# Designing a minibinder against a Zobellviridae coil containing protein

The target is a coil containing protein from an unclassified member of the Zobellviridae, and the sequence used may be just one domain of it. The binding site lies across several strands and their neighboring loops.

Target sequence: MTDKKLEIVAGAPVKLINGDDLGTTEIKTGDFGMINSVVEVDGVEYVYYMPNGVFKSFVIKADRVEVLDDEAAKAAGIIELEDEQDAEVEA

Starting binder, 64 residues: SLPPGMLSDAEMARVPLLFYLIAKEATEKGKPHLIDEAIRMFNRAKTLGDYERAFDEIMAKINN

Predicted starting complex, target first:
């Protein structure tokens, strides 16, 4: 199970792979972040993406992000943070 | 208490619902380009009111 395909789910660490034409310059291709929530309509998935270090979520199609495994997310500075609010063990 | 432009947990729960309703209705009416417009409007939004105005505008276009 070490090569399991990663899923588009809330809490998943991601990289933005296509930041074009999203109505804002606050997110750019290559930015790392996390999925806040997922919306699916007729087989099309959209995510609320929260960039690392930005306190705002952006709605984008799921195909614009790439889900990172734990090692990639740690290297990107995302998930060694765990869940800052889901911090029963941290706080 | 939240930084400017940040929504509370309750507000964030509402925003995905508003988007879901747009995406569902635009798809049913055969106007998927309005979903992309909604994405752009939502990504510019800073308050729940901004999201709600964007929702109303897009729904009007879908139904027009």
């Amino acid at each position: 199970m070490t090569d399991k395909k990663l899923e588009i789910v809330a809490g998943a660490p991601v990289k933005l792979i296509n930041g074009d034409d999203l109505g804002t310059t606050e997110i750019k291709t290559g930015d790392f972040g996390m999925i806040n929530s997922v919306v699916e309509v007729d087989g099309v998935e959209y995510v609320y993406y929260m960039p690392n270090g930005v306190f705002k979520s952006f709605v984008i199609k799921a195909d614009r992000v790439e889900v990172l495994d734990d090692e990639a997310a740690k290297a990107a500075g995302i998930i060694e943070l765990e869940d800052e609010q889901d911090a029963e063990v941290e706080a | 208490s939240l930084p400017p432009g940040m929504l509370s947990d309750a507000e964030m729960a509402r925003v995905p619902l508003l988007f879901y309703l747009i995406a569902k209705e635009a798809t049913e009416k055969g106007k998927p380009h309005l979903i992309d417009e909604a994405i752009r409007m939502f990504n510019r939004a800073k308050t729940l009111g901004d999201y709600e105005r964007a929702f109303d505008e897009i729904m009007a276009k879908i139904n027009n």

All structures and effects on binding described here were computed, not measured, and may be mistaken.

In the starting model, binder helix 1 lay against target Val39, Val41, Asp42, Tyr46, Tyr48 and Val59. Helix 2 also touched target Tyr46 and Val59, then ran toward the loops holding Asp21 to Gly23 and Lys56. The binder's N-terminal loop rested on target Phe55. Each round edited the best design so far, called the current lead. Edited residues always belong to the binder.

## The N-terminal loop and helix 1

Round 1 changed Gly5 to Phe, Met6 to Phe and Phe19 to Tyr, and scored below the starting design. Met6 had rested on target Phe55, and Phe19 on target Tyr46 and Val59. The variant could not be placed with confidence, so its contacts are unknown. An added hydroxyl may suit that nonpolar patch poorly, but the two bulky loop residues could also be responsible.

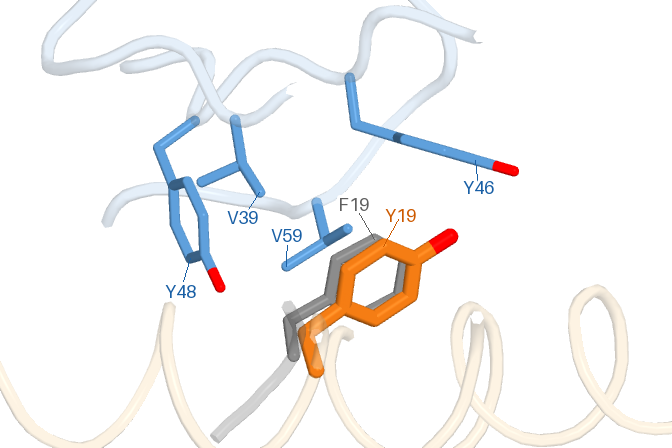
Phe19 to Tyr near target Val39, Tyr46, Tyr48 and Val59, with the old side chain gray, the new one orange and target residues blue. Throughout, dashed lines are the polar contacts of just the one model drawn; the text counts only contacts that most of the models share.

Round 2 took Gly5 to Asp and Asp36 to Asn, leaving predicted binding essentially unchanged. Position 5 only grazed target Phe55 and Lys56 either way, and position 36 lost a faint contact with target Lys61. Both seemed peripheral, and neither edit was kept.

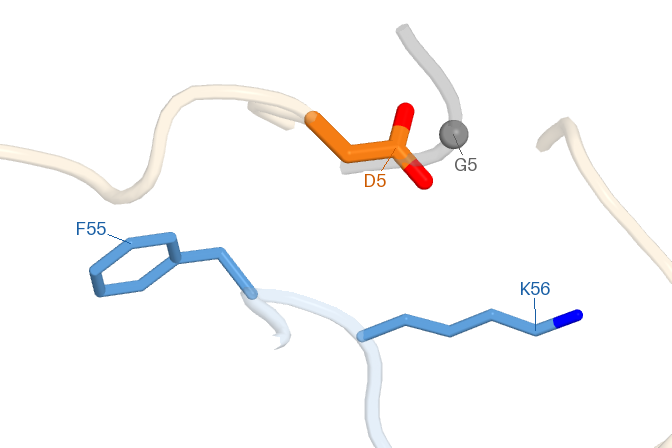
Gly5 to Asp beside target Phe55 and Lys56, with the old binder laid onto the new pose.

With Ala23 to Asp and Lys24 to Arg in round 3, predicted binding was weaker. Asp23 kept alanine's contact with target Val41 and added a hydrogen bond to target Tyr46. Arg24 lost lysine's salt bridge to target Asp42 and only brushed Val41. A carboxylate against a valine may have cost more than the hydrogen bond returned, though the edits were not separated.

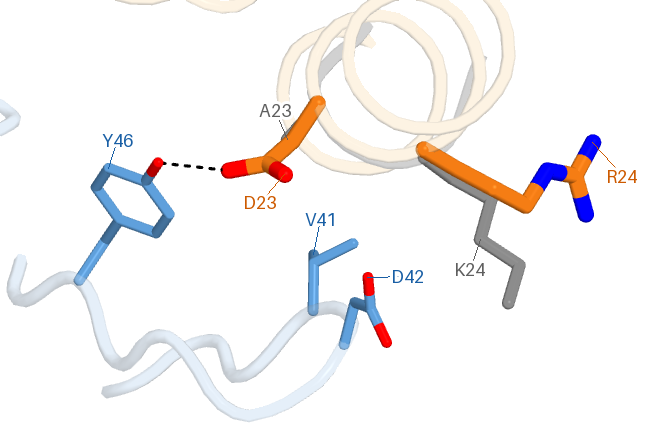
Ala23 to Asp and Lys24 to Arg, with target Val41, Asp42 and Tyr46.

Round 4 combined Pro16 to Ser, Phe19 to Ala and Ile35 to Phe, and scored far below the current lead. No reliable pose emerged. Pro16 had lain against target Tyr48, while Phe19 and Ile35 both met target Tyr46. Shrinking two nonpolar side chains and enlarging a third plausibly spoiled the fit around these rings.

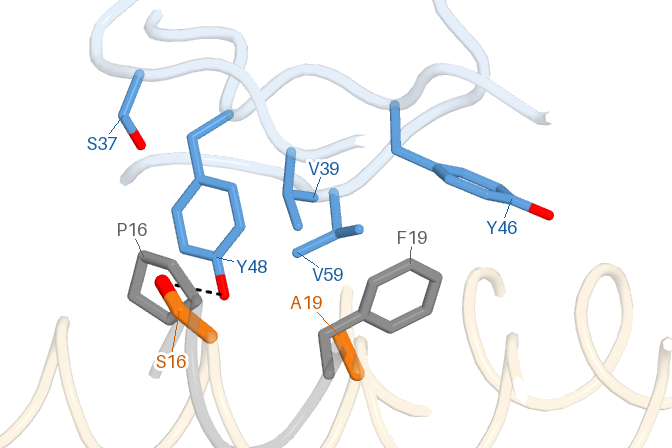
Phe19 to Ala and Pro16 to Ser, with target Ser37, Val39, Tyr46, Tyr48 and Val59.

Tyr20 to Lys and Phe42 to Tyr, in round 5, were together predicted to be harmless, but were not adopted. Lys20 still reached target Val39, presumably with its hydrocarbon stem, while giving up target Val41. Tyr42 settled against target Val59, which phenylalanine had only skimmed. A small loss and gain may have cancelled.

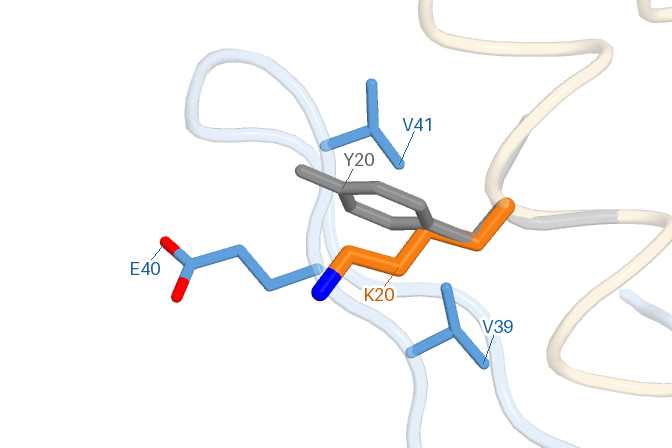
Tyr20 to Lys beside target Val39, Glu40 and Val41.

## Helix 2 and the target's loops and strands

Round 6 introduced Met6 to Glu, Asn43 to Ser and Arg44 to Tyr, and predicted binding was reduced. Asn43 had hydrogen bonded to the backbone of target Leu22 and Val59, touched Phe58 and bonded to Lys56 through its own backbone. Serine, probably too short to span the same gap, made only glancing contacts. Glu6 left target Phe55, Tyr44 scarcely met target Gly23, and binder Arg40 lost its hold on the same target loop. Any of these losses could have contributed.

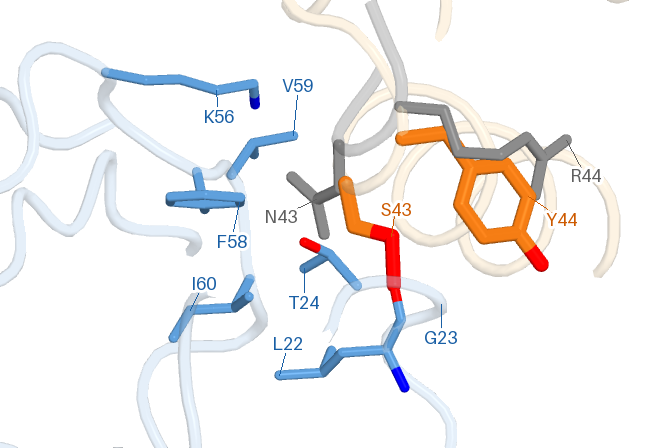
Asn43 to Ser and Arg44 to Tyr, with target Leu22, Gly23, Thr24, Lys56, Phe58, Val59 and Ile60.

In round 7, Val15 to Leu, Ile35 to Phe and Ile39 to Tyr made predicted binding much weaker. Val15 had contacted target Tyr48, both isoleucines Tyr46, and Ile39 also Val59. All three replacements were larger, so crowding is a reasonable guess, but there was no trustworthy pose to check it against.

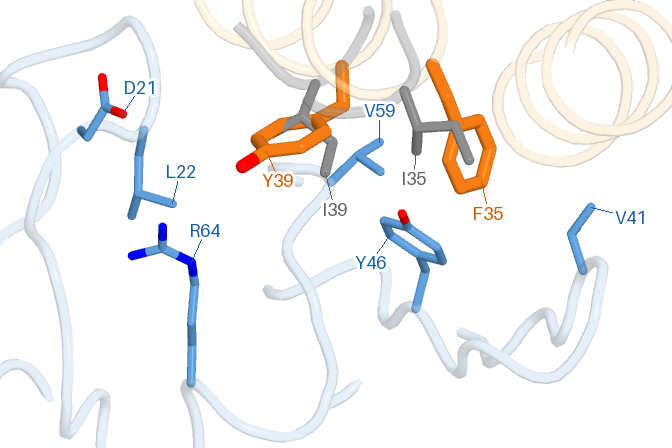
Ile39 to Tyr and Ile35 to Phe, with target Asp21, Leu22, Val41, Tyr46, Val59 and Arg64.

Round 8 paired Met6 to Ile with Ile39 to Arg and scored below the current lead, still the starting design. The pose was again uncertain. Arginine put a long, charged side chain where isoleucine had covered target Tyr46 and Val59, a likely mismatch. The branched Ile6 may also have fitted target Phe55 less well than flexible methionine.

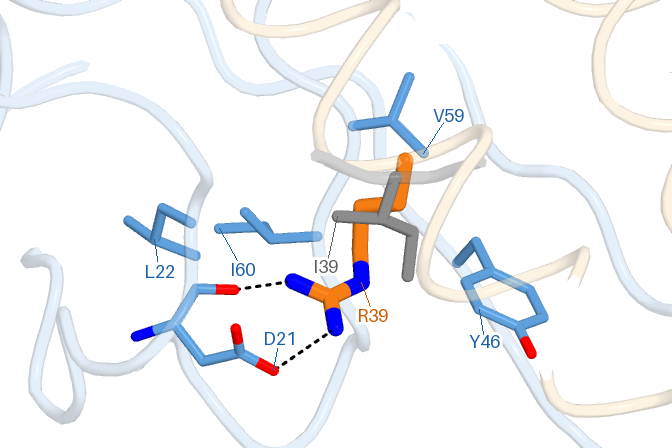
Ile39 to Arg near target Asp21, Leu22, Tyr46, Val59 and Ile60.

## The Tyr48 face and the binder's margins

Round 9 changed Pro16 to Ile and Lys46 to Asn, and predicted binding improved. Ile16 kept proline's contact with target Tyr48, and binder Met12 now joined it on that ring. Isoleucine offers more nonpolar surface and restores a backbone NH to the helix. Asn46, only lightly touching target Lys56, removed a positive charge from beside that lysine. Either edit could explain the gain, and both entered the current lead.

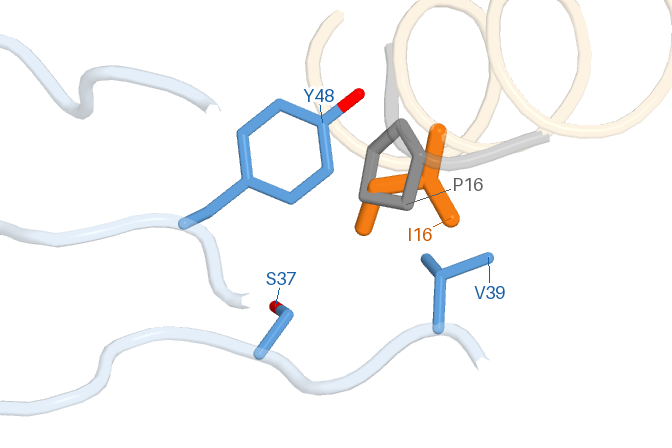
Pro16 to Ile, with target Ser37, Val39 and Tyr48.

Predicted binding was about the same after round 10's Asp9 to Ala and Met41 to Arg. Neither position made a lasting target contact before or after, which probably explains why the changes in charge mattered so little. The current lead stood.

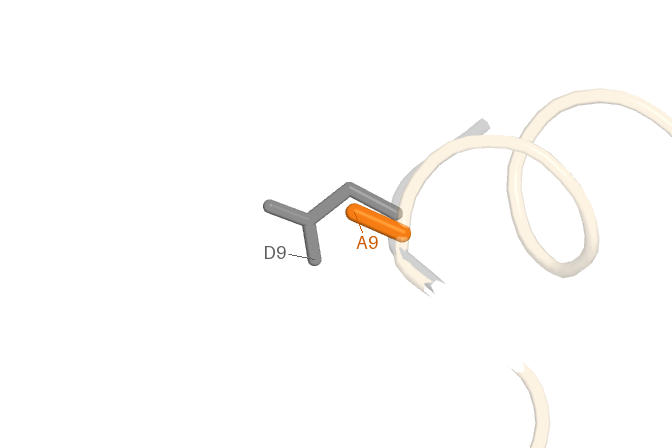
Asp9 to Ala, with no target residue near enough to be drawn.

Round 11, Phe19 to Leu with Arg44 to Trp, scored far below the current lead. Yet Leu19 retained target Tyr46 and Val59 and added Val39 and Tyr48, while Trp44 hydrogen bonded to the backbone of target Gly23, where arginine had rested. These contacts do not explain the drop. Perhaps leucine filled the space less well than a flat ring, or losing a positive charge hurt against this acidic target.

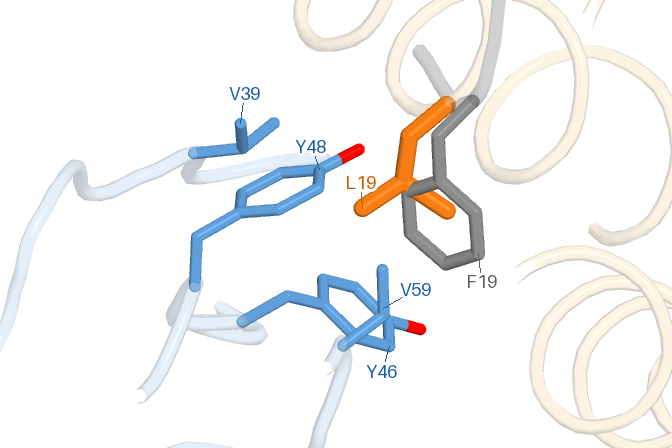
Phe19 to Leu among target Val39, Tyr46, Tyr48 and Val59.

Round 12 made Leu2 to Pro, Pro3 to Ala and Ala23 to Gly, and scored above the current lead, replacing it. Position 2 stayed clear of the target, Ala3 lay on target Phe55 as proline had, and Gly23 retained only a trace of alanine's contact with target Val41. The edited residues gained no contacts, so the cause is unclear. Removing a methyl group may have let helix 1 settle differently.

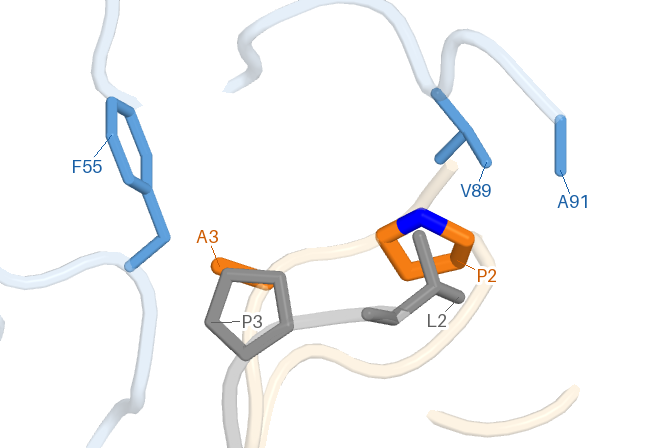
Pro3 to Ala and Leu2 to Pro near target Phe55, Val89 and Ala91, with the old binder laid onto the new pose.

## The valine patch and its acidic borders

Round 13 repeated Asp9 to Ala and Met41 to Arg and added Lys24 to Met, with predicted binding unchanged and nothing carried forward. Positions 9 and 41 again stayed off the target. Met24 kept the contact that Lys24 now made with target Val41 but lost the salt bridge to Asp42. That bridge therefore appeared dispensable, at least with a long side chain still covering the valine.

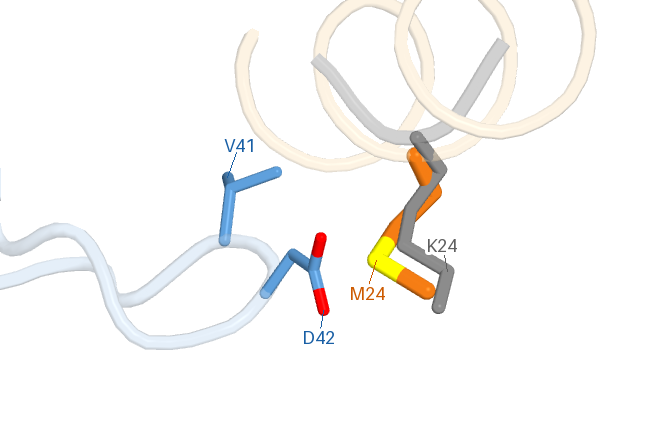
Lys24 to Met beside target Val41 and Asp42.

Ser1 to His, Ile16 to Met and Arg40 to Tyr, in round 14, were jointly predicted to be harmful. Position 1 remained out of contact. Met16 held target Val39 and Tyr48, as Ile16 did in the current lead, and also reached Val59. Tyr40 kept only target Gly23, losing arginine's contact with Leu22 and its salt bridge to Asp21. That loss is a plausible cause, although binder Tyr20 and Lys24 also slipped off target Val41.

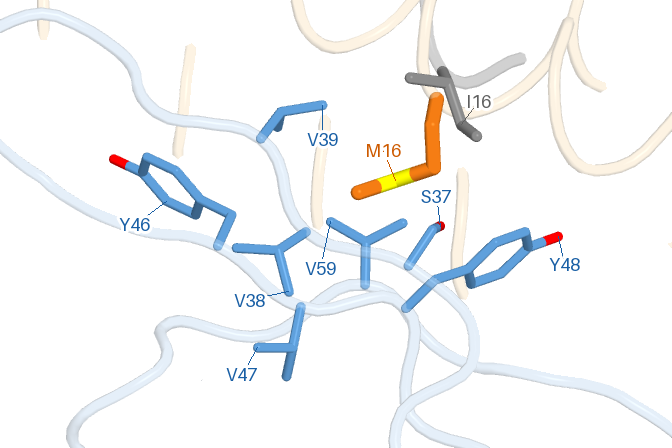
Ile16 to Met, with target Ser37, Val38, Val39, Tyr46, Val47, Tyr48 and Val59.

Round 15 brought Met12 to Arg, Ile39 to Ser and Ala45 to Ser, and predicted binding weakened. Arg12 left target Tyr48, and Ser39 traded nonpolar contact with target Tyr46 and Val59 for a hydrogen bond to the Val59 backbone. Position 45 kept its backbone bond to target Lys56. Binder Asp36 gained polar links to target Tyr46 and Lys61, but these apparently could not replace the lost packing.

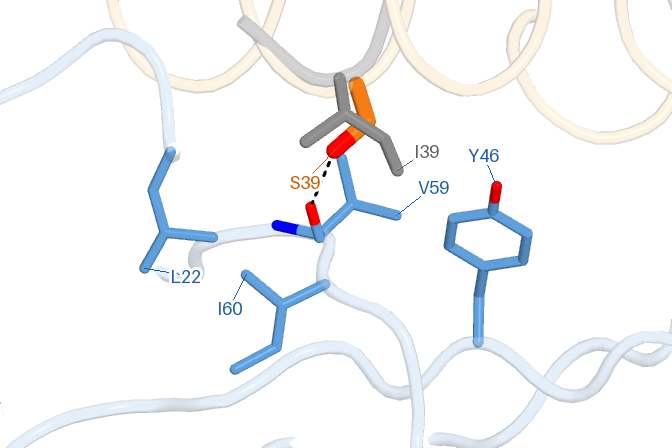
Ile39 to Ser near target Leu22, Tyr46, Val59 and Ile60.

In round 16, Ile16 to Pro, Lys24 to Gly and Ala45 to Gly sharply reduced predicted binding. Pro16 touched target Tyr48 but not Val39, and binder Met12 came off Tyr48, reversing its gain in round 9. Gly24 lost target Asp42 and nearly all contact with Val41, while Gly45 still bonded to target Lys56. A proline and two consecutive glycines may also have destabilized helix 1.

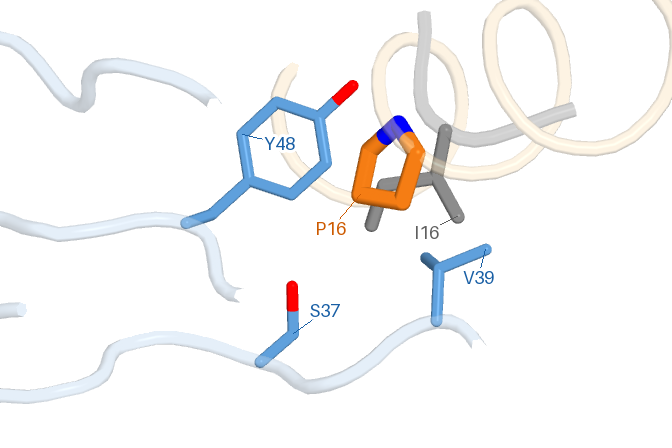
Ile16 to Pro, with target Ser37, Val39 and Tyr48.

Round 17 tried Leu7 to Tyr, Ile39 to Val and Arg40 to Lys, and scored below the current lead. Position 7 stayed off the target, Val39 still met target Tyr46 and Val59, and Lys40 preserved the salt bridge to target Asp21. Farther away, binder Tyr20 and Lys24 lost target Val41, and Lys24 its salt bridge. The smaller side chains may have shifted the binder, but the local contacts offer little explanation.

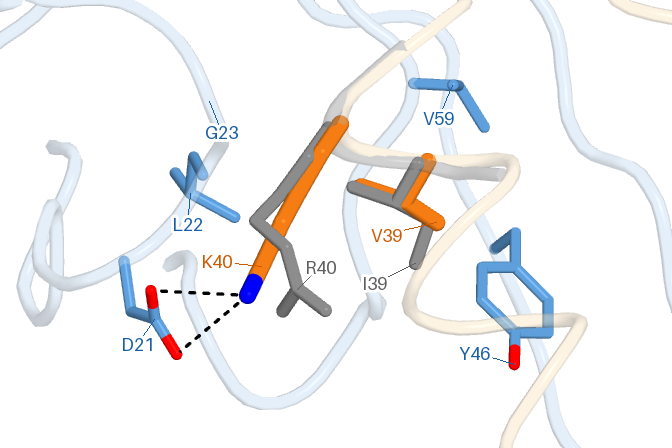
Arg40 to Lys and Ile39 to Val, with target Asp21, Leu22, Gly23, Tyr46 and Val59.

## The whole interface

The best design came from round 12 and carried Leu2 to Pro, Pro3 to Ala, Pro16 to Ile, Ala23 to Gly and Lys46 to Asn. It scored far above the start, with a confidently modelled interface in which Asn46 hydrogen bonded to target Lys56.

Final binder: SPAPGMLSDAEMARVILLFYLIGKEATEKGKPHLIDEAIRMFNRANTLGDYERAFDEIMAKINN

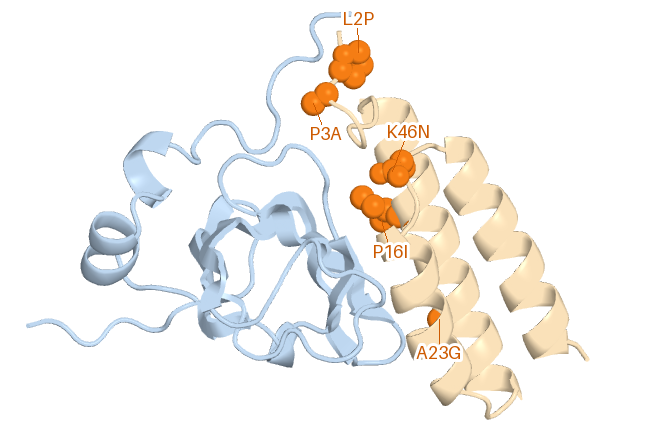
The final complex, with the target pale blue, the binder pale orange and side chains that differ from the start as orange spheres.

Since every round combined edits, preferences at single positions remain inferences. The predictions favored closely fitted nonpolar side chains over the target's strands: binder Met12, Val15 and Ile16 on Tyr48, and Phe19, Ile35 and Ile39 on Tyr46, with Phe19 and Ile39 also covering Val59. Every variant that replaced Phe19 or Ile39 scored lower, even with similar residues. Near target Val41, they favored a tiny residue at binder position 23 and a long one, lysine or methionine, at 24.

Toward the target's loops, the predictions favored binder Met6 on Phe55, Arg40 by Asp21, Arg44 by Gly23, Asn43 bridging the backbones of Leu22 and Val59, and a neutral polar residue at 46 beside Lys56. They disfavored added bulk at binder positions 35 and 39, proline at 16, and trading the central nonpolar contacts for polar or charged groups, even when new hydrogen bonds formed.